Student: The target is the type IIL restriction-modification enzyme MmeI from Corynebacterium, possibly a single domain of it: MDGGNYLFTDDQFREFLSRDPEARQYFHPWIGCKEFLHGYHRRVLWTGDMSPAELEAHPFIAERVKAVHDFRLQSSSTQTVRLAGKPQRFHVENMPDGKSIVVPKVSSERRRYIPLGMIEPETFASDLVFLIPNASLFLFGVLHSEIHNVWMRAVAGRLKSDYRYSAGVVYNNFVFPGVTDKQRKDVEEAAQRVLNARGNYKDVMLADMYDPDDEWMYPELFGAHSELDSAVAQCYGFALDGLEHDEKEQFILSELLTRHAKIVS

The starting nanobody, numbered sequentially along its chain, is: EVQLVESGGGVVQPGGSLRLSCAASGSISSNSVMAWYRQAPGKQRELVALIFSSGIIVSADSVKGRFTISRVNAKDTVYLQMNSLRPEDTALYYCYMLVLGEDSSRNYWGQGTLVTVSS

A model of the two together, with the target as the first chain:
């Protein structure tokens, strides 16, 4: 919905605060699929719980609320005016204490690994990403591994040629490994090396790092992914070394589906 | 409720061919995995082949090159073309379907169709 009145670039945010410094408390970091993949920084103005007195004290915020109301006038639904701020309401009411994993809901079919990330608890998210709140680095590592990506490619739906990652179909049906304390630590350390390697490539977007044609440009990152894949394979007890690409995928899927069938039955 | 009905089993000479089919009835979501399993007397049930709605196939090593799984999504039907049959392929063959739902997954088993390979 392009009211555009609640999403701010860094320049727009600074300009708004120059006129109303006390409005800072109503702004939150915001992340959508494009912002995550391309490294754009956005903020959202959240007005959903502002009282009439608060709006009166902030005339430039009130101006934006009126602009959104006028833009949506054609819908004529009074309830839709209250939803104008669209970070999801539950994020405000149920903000997690720890970091969340960000999973883009739509990903190019070309990617070997879906780019995943960790975001701070105060960040609002669009409905174009799936968030896993209060997530461990172990969980991040397993989801960012080749084993999870093989599963996702096999079961995910499509939006045109792109994969659609849904919580129900992909995440909730994925069988996680049972692990020892050492195995958990090994995965967490490998996952941290993936995150560290991504941070070393200044000014490079995640979308570019995870383009399979460009993996040769990021040897530290994909070396870390190789170590992560090995650590996760050990958690499952999978012997994947020496298997060709198709044989490896068939082995992983057969093992995951066998375990899934035992749980469902 | 989904019901799976297998057909195409029978008695065949070694080296022969059979084509199994399994039709699903009832309310079916488009996101499913369909498969054939088999169980020989005194043995554990084992995967023969499976196919995702996307067309991705997984086959057991023992049947690669001889058995071909396929599906027709519009008919909710899965097929197993079995060529170069051997006595060790003698088993009760079960159709299996896993429906991957947004809230929960469900699995379904057919009652089985007998394949006997004997000289």
């Amino acid at each position: 919905m392009d009211g555009g009145n609640y999403l701010f670039t860094d320049d727009q945010f600074r300009e708004f605060l120059s006129r109303d410094p006390e409005a800072r408390q109503y702004f939150h970091p915001w992340i959508g699929c494009k912002e995550f993949l391309h490294g754009y920084h956005r903020r959202v103005l959240w007005t959903g719980d502002m009282s009439p007195a608060e709006l009166e004290a902030h005339p430039f915020i009130a101006e934006r609320v009126k602009a959104v109301h006028d833009f949506r006038l054609q819908s004529s639904s009074t309830q839709t005016v209250r939803l104008a701020g669209k970070p999801q309401r539950f994020h405000v009411e149920n903000m997690p204490d720890g970091k969340s994993i960000v999973v883009p809901k739509v990903s190019s079919e070309r990617r070997r690994y879906i780019p995943l990330g960790m975001i701070e608890p105060e960040t609002f998210a669009s409905d174009l990403v799936f968030l896993i709140p209060n997530a461990s680095l172990f969980l991040f590592g397993v989801l960012h591994s080749e084993i999870h990506n093989v599963w996702m490619r096999a079961v995910a739906g499509r939006l045109k040629s792109d994969y659609r990652y849904s919580a129900g179909v992909v995440y909730n049906n994925f069988v996680f490994p049972g692990v020892t304390d050492k195995q958990r630590k090994d995965v967490e350390e490998a996952a941290q090396r993936v995150l560290n390697a991504r941070g070393n490539y200044k000014d490079v977007m995640l979308a570019d790092m995870y383009d399979p044609d460009d993996e040769w440009m990021y040897p530290e990152l994909f070396g870390a992914h190789s170590e992560l894949d090995s650590a996760v394979a050990q958690c499952y007890g999978f012997a994947l070394d020496g298997l060709e690409h198709d044989e490896k995928e068939q082995f992983i899927l057969s093992e995951l589906l066998t375990r899934h069938a035992k749980i469902v039955s | 409720e989904v019901q799976l009905v297998e057909s195409g089993g029978g008695v065949v000479q070694p080296g022969g061919s059979l084509r199994l089919s399994c039709a699903a009835s009832g309310s079916i979501s488009s996101n499913s995995v369909m498969a054939w399993y088999r169980q020989a007397p005194g043995k554990q049930r084992e995967l023969v082949a499976l196919i995702f709605s996307s067309g991705i196939i997984v086959s057991a090593d023992s049947v690669k090159g001889r058995f071909t799984i396929s599906r027709v999504n519009a008919k909710d039907t899965v097929y197993l073309q079995m060529n170069s049959l051997r006595p060790e392929d003698t088993a009760l063959y079960y159709c299996y379907m896993l429906v991957l739902g947004e809230d929960s997954s469900r699995n379904y088993w057919g009652q089985g169709t007998l394949v006997t390979v004997s000289s």

Tutor: All structures and outcomes here are predicted rather than measured, so real binding may differ.

Student: The first round is Ser104Gly, in the binder's CDR3 loop, where the serine has no stable target contact. What happens?

Tutor: Predicted binding is improved, and this becomes the parent for further swaps. Gly104 only grazes target Asn173, whose hydrogen bond shifts from binder Ser105 to the Gly101 backbone. Binder Leu100 gains target Trp151, and binder Ser54 bonds to the target's Ala154 backbone. Glycine's flexibility may let the loop settle better.

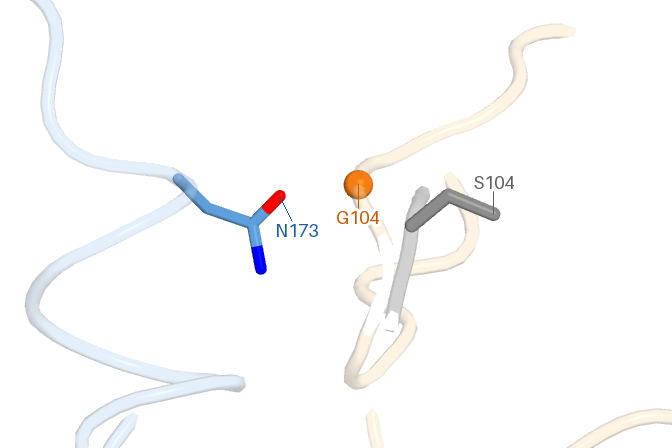
Ser104Gly near target Asn173, with the old side chain gray, the new one orange and target residues blue. These views use one predicted model apiece and draw its polar contacts as dashes; the description keeps to bonds found in a majority of the models.

Student: What about Gly101Pro, where the backbone now bonds to target Asn173?

Tutor: Predicted affinity is lower, and no reliable pose emerges. Proline lacks a backbone NH and restricts the loop's shape, and either could disrupt that bond.

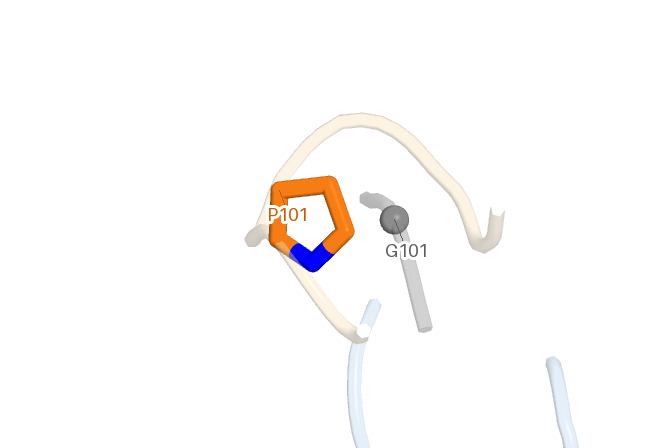
Gly101Pro, with no target residue close enough to draw.

Student: Binder Leu98 rests against target His260. How does Leu98Thr fare?

Tutor: It is predicted to weaken binding, leaving the binder's placement uncertain. Threonine is probably too short and polar to replace leucine's packing.

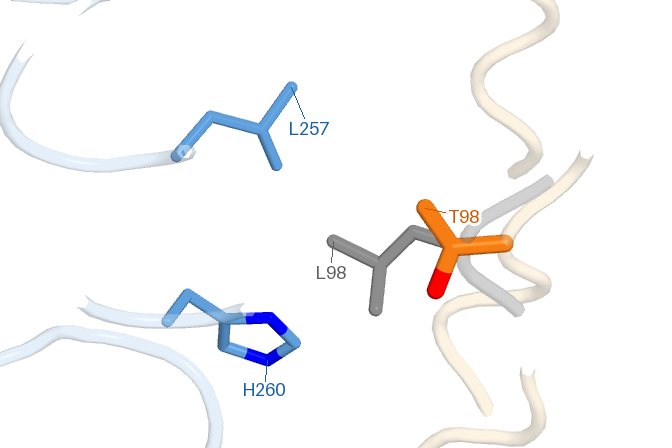
Leu98Thr with target Leu257 and His260.

Student: In CDR1, Asn31 touches target Val169. What does Asn31Met do?

Tutor: Predicted binding is unchanged, so the parent stays. Methionine finds no lasting contact, suggesting that touching Val169 contributes little.

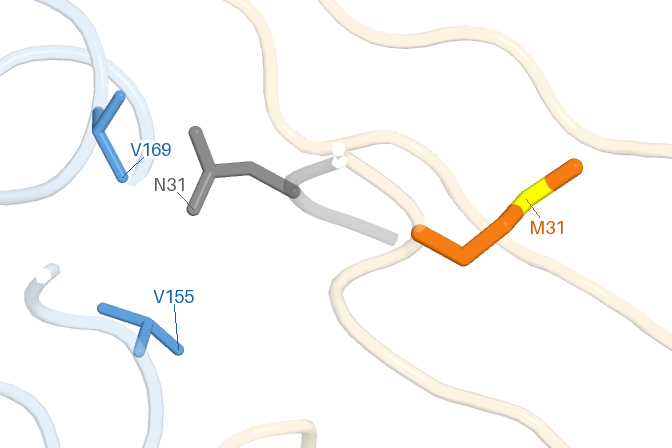
Asn31Met with target Val155 and Val169.

Student: And Arg106Ser, at a CDR3 position with no consistent target partner?

Tutor: Predicted affinity is about the same, and the swap is dropped. Serine finds no partner either. Binder Val33 loses target Leu257 and binder Leu100 loses target Trp151, apparently at little cost.

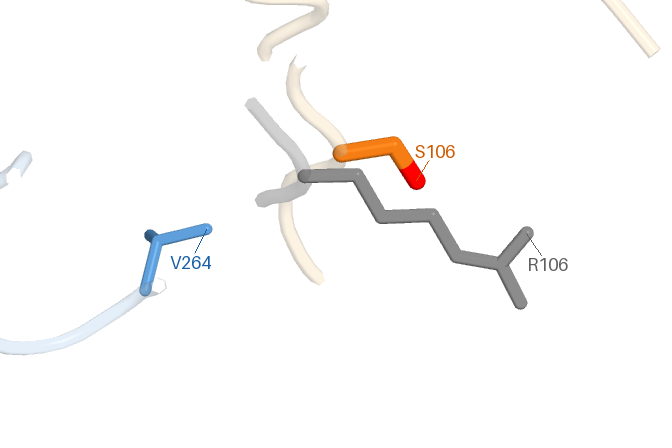
Arg106Ser with target Val264.

Student: What if Gly101Tyr replaces the glycine bonded to target Asn173?

Tutor: Predicted binding is reduced. Tyrosine merely brushes target Gly168, Val169 and Asn173. Its backbone bond is gone, as are the bonds to target Ala154 and Gln250, although binder Ser105 regains Asn173. Taken with proline, this suggests the turn needs glycine's small size or flexibility.

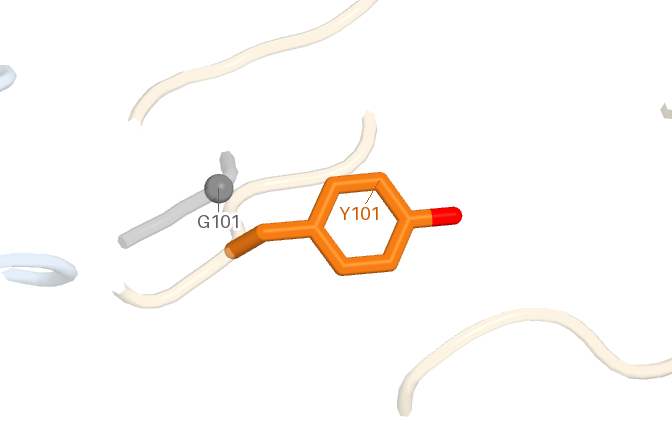
Close-up of the binder's Gly101Tyr swap.

Student: In CDR2, Ser54 bonds to the backbone of target Ala154, and binder Ile56 lies against that alanine. What comes of Ser54Thr+Ile56Thr?

Tutor: Predicted affinity is higher, making this the parent. Thr54 keeps the bond and adds packing against target Val155, plausibly through its extra methyl group. Thr56 only skims target Ala154 and Leu253, while binder Leu47 gains target Ser254. Neither swap appears alone, so neither can take the credit.

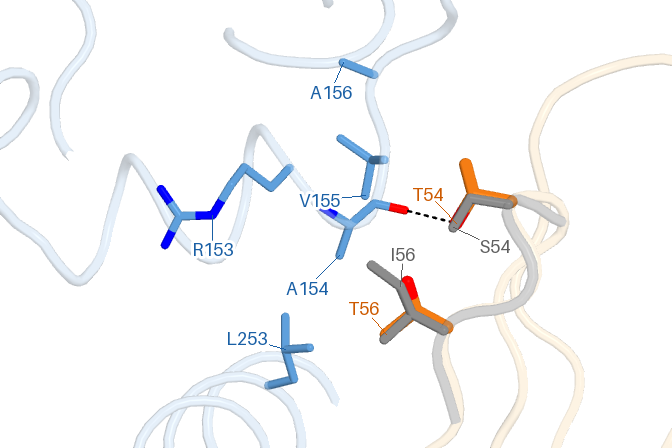
Ser54Thr+Ile56Thr with target Arg153, Ala154, Val155, Ala156 and Leu253.

Student: In this parent, Asn31 bonds to the target's Val155 backbone besides touching Val169. How about Asn31Ile?

Tutor: That swap is predicted to weaken binding. Isoleucine holds no stable contact, and its side chain cannot hydrogen-bond. Binder Glu102 gains contacts, but binder Leu47, Tyr96 and Leu98 lose target Ser254, Ala261 and Leu257, respectively. The binder seems to shift against the helix bearing those three.

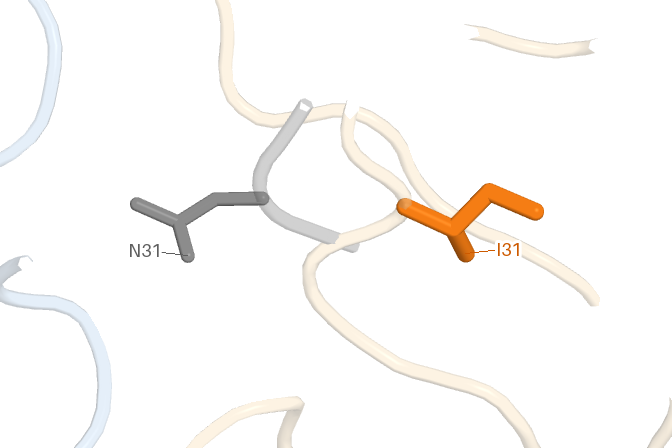
Asn31Ile, with the old binder laid onto the new pose.

Student: Binder Gly104 lightly touches target Asn172 and Asn173. What follows from Gly104Glu?

Tutor: Predicted binding is greatly reduced. Glutamate has no steady partner, and the same three helix contacts vanish, though binder Ser105 bonds to Asn173. Since glycine also beats serine, the loop probably favors having no side chain here.

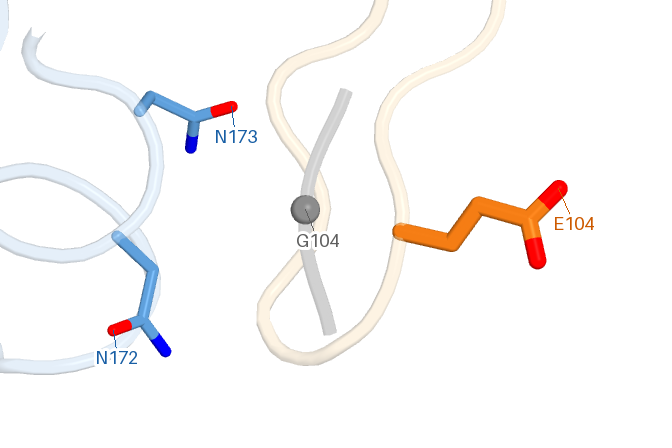
Gly104Glu with target Asn172 and Asn173.

Student: Next is Thr56Ile+Leu100Val. Thr56 skims target Ala154 and Leu253, while Leu100 nestles against target Trp151, Val155 and Asn173.

Tutor: Predicted affinity is far lower, with no trustworthy pose. Valine may be too short to reach that largely hydrophobic patch. Earlier parents carry Ile56, which casts suspicion on Leu100Val, but the two effects cannot be separated.

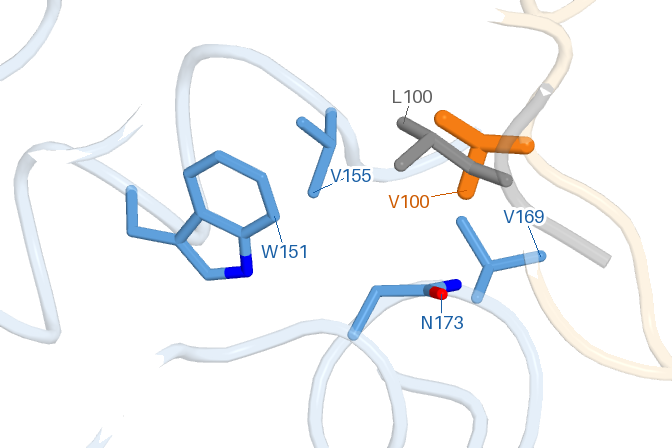
Leu100Val with target Trp151, Val155, Val169 and Asn173.

Student: And Ile57Thr+Glu102Gly? Ile57 grazes target Gln250, and Glu102 lies against target Gly168 while its backbone bonds to target Asn172.

Tutor: Together they reduce predicted binding. Thr57 still grazes Gln250, and Gly102 keeps the backbone bond but loses the Gly168 packing. That loss or a looser loop might be responsible, though Thr57 could contribute too.

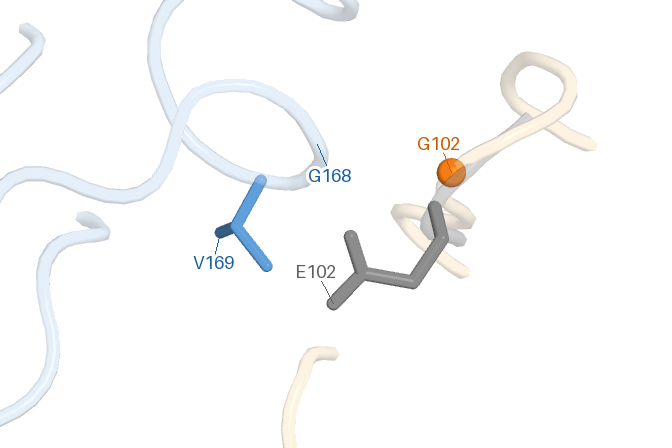
Glu102Gly with target Gly168 and Val169.

Student: Leu50, in CDR2, sits against target Leu257. What does Leu50Asn give?

Tutor: Lower predicted affinity. Asparagine still meets Leu257, but binder Leu47, Tyr96 and Leu98 each lose a helix contact. A polar amide is probably a poor neighbor for this hydrophobic surface.

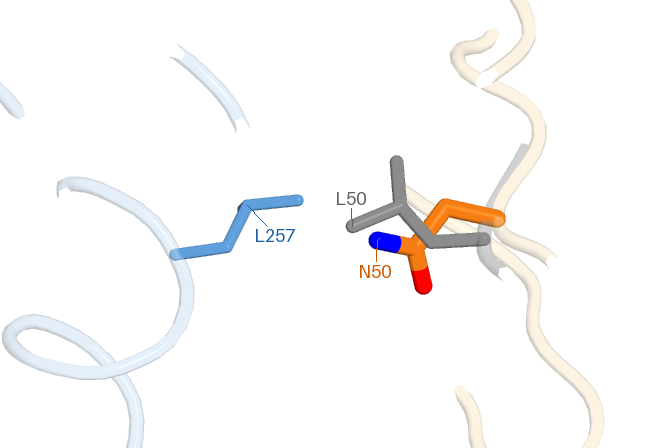
Leu50Asn with target Leu257.

Student: Binder Leu98 now contacts both Leu257 and His260 of the target. What about Leu98Gly?

Tutor: It is predicted to weaken binding sharply, and the complex cannot be modelled with confidence. As with threonine, the likely problem is the loss of hydrophobic bulk against the helix.

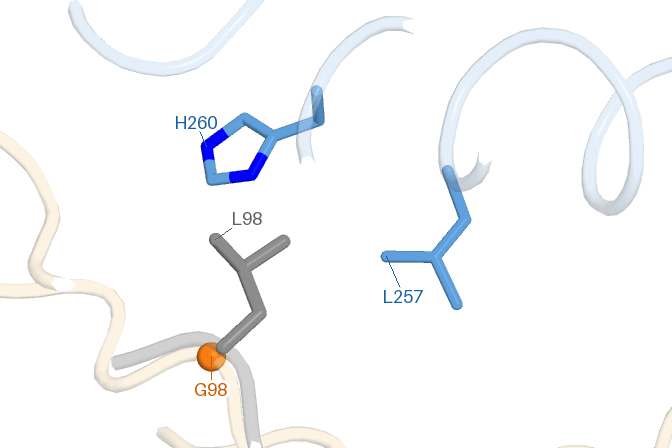
Leu98Gly with target Leu257 and His260.

Student: How does Asn31Leu do, replacing the asparagine that engages target Val155 and Val169?

Tutor: Predicted affinity is much lower. Leucine makes no lasting contact, and binder Val33, Leu47 and Tyr96 lose helix contacts. Branched hydrophobic side chains may fit poorly where flexible methionine is tolerated. The methionine swap also comes from a parent without the Val155 bond, so it may have less to lose.

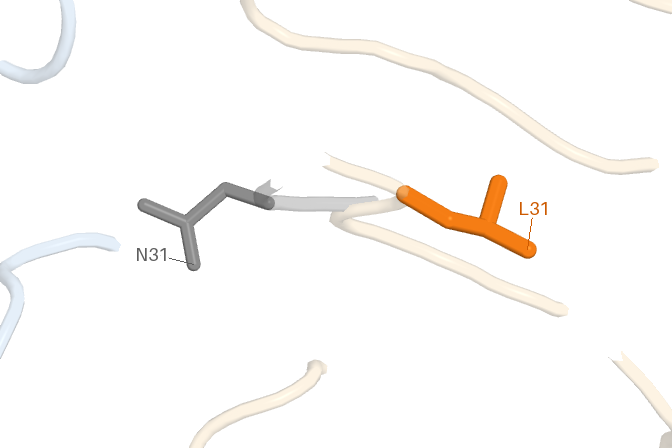
Asn31Leu, with the old binder superimposed on the new pose.

Student: What happens with Leu50Ile, again at the leucine facing target Leu257?

Tutor: Predicted binding is improved, and this is the new parent. Ile50 reaches target Ser254 as well as Leu257. Binder Tyr37 bonds to target Thr258, the binder's Ile57 backbone bonds to target Gln250, and binder Trp109 meets target Ala261, although binder Asn31 leaves target Val169. Branching nearer the backbone may seat the helix more snugly.

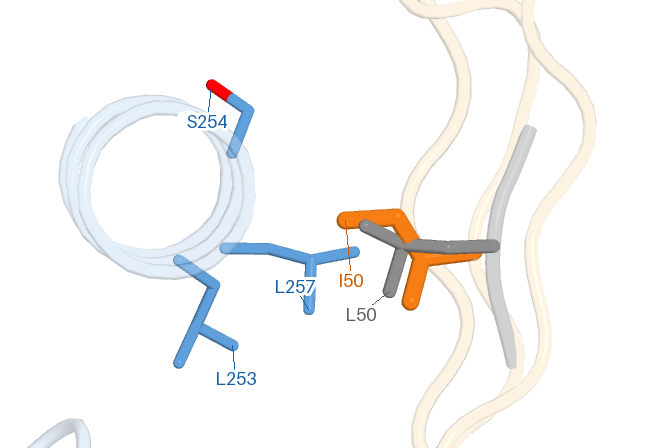
Leu50Ile with target Leu253, Ser254 and Leu257.

Student: And Ile50Tyr, with isoleucine spanning target Ser254 and Leu257?

Tutor: Predicted binding is reduced. Tyrosine keeps only Leu257. Binder Phe52 gains that leucine while binder Tyr96 loses it, and binder Tyr37 and Leu47 part from target Thr258 and Ser254. The ring is probably too bulky for a close fit.

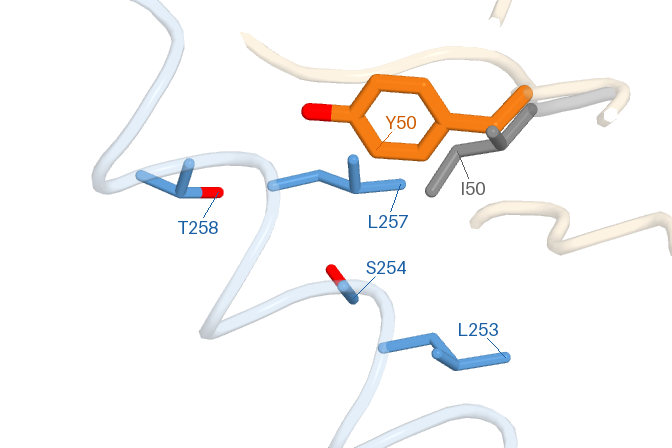
Ile50Tyr with target Leu253, Ser254, Leu257 and Thr258.

Student: Which design is best overall?

Tutor: The one carrying Leu50Ile+Ser54Thr+Ile56Thr+Ser104Gly, with a confidently modelled interface and far higher predicted affinity than the start: EVQLVESGGGVVQPGGSLRLSCAASGSISSNSVMAWYRQAPGKQRELVAIIFSTGTIVSADSVKGRFTISRVNAKDTVYLQMNSLRPEDTALYYCYMLVLGEDGSRNYWGQGTLVTVSS

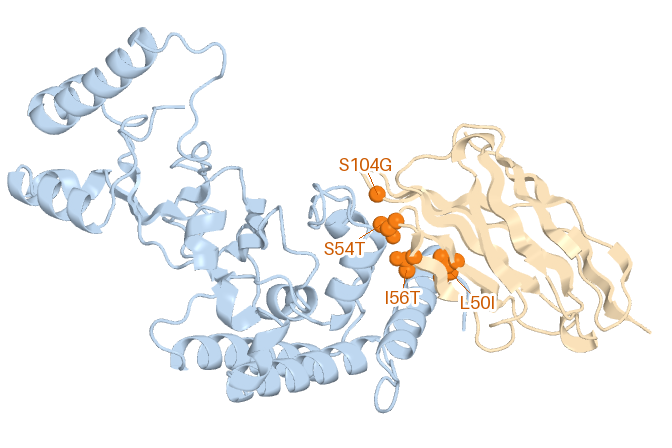
The final complex, with the target pale blue, the binder pale orange and side chains that differ from the start as orange spheres.

Student: So what does this target want from a binder?

Tutor: The predictions favor well-fitted hydrophobic side chains against the target helix around Leu257, particularly binder Ile50 and Leu98, supported by Val33, Leu47 and Tyr96. Hydrogen bonds flank them, from binder Tyr37 to target Thr258 and from binder Lys64 and the Ile57 backbone to target Gln250.

Around target Val155, they favor the binder's aromatic Phe52, a full-length leucine at 100, and the threonine pair at 54 and 56. Glycines at binder positions 101 and 104 appear to let the CDR3 backbone bond to target Asn172 and Asn173.

In the binder, the predictions argue against shrinking Leu98, putting a polar or aromatic residue at 50, putting branched hydrophobic residues at 31, or replacing either glycine. Leu100 and Glu102 are also best kept, though that evidence comes only from paired swaps.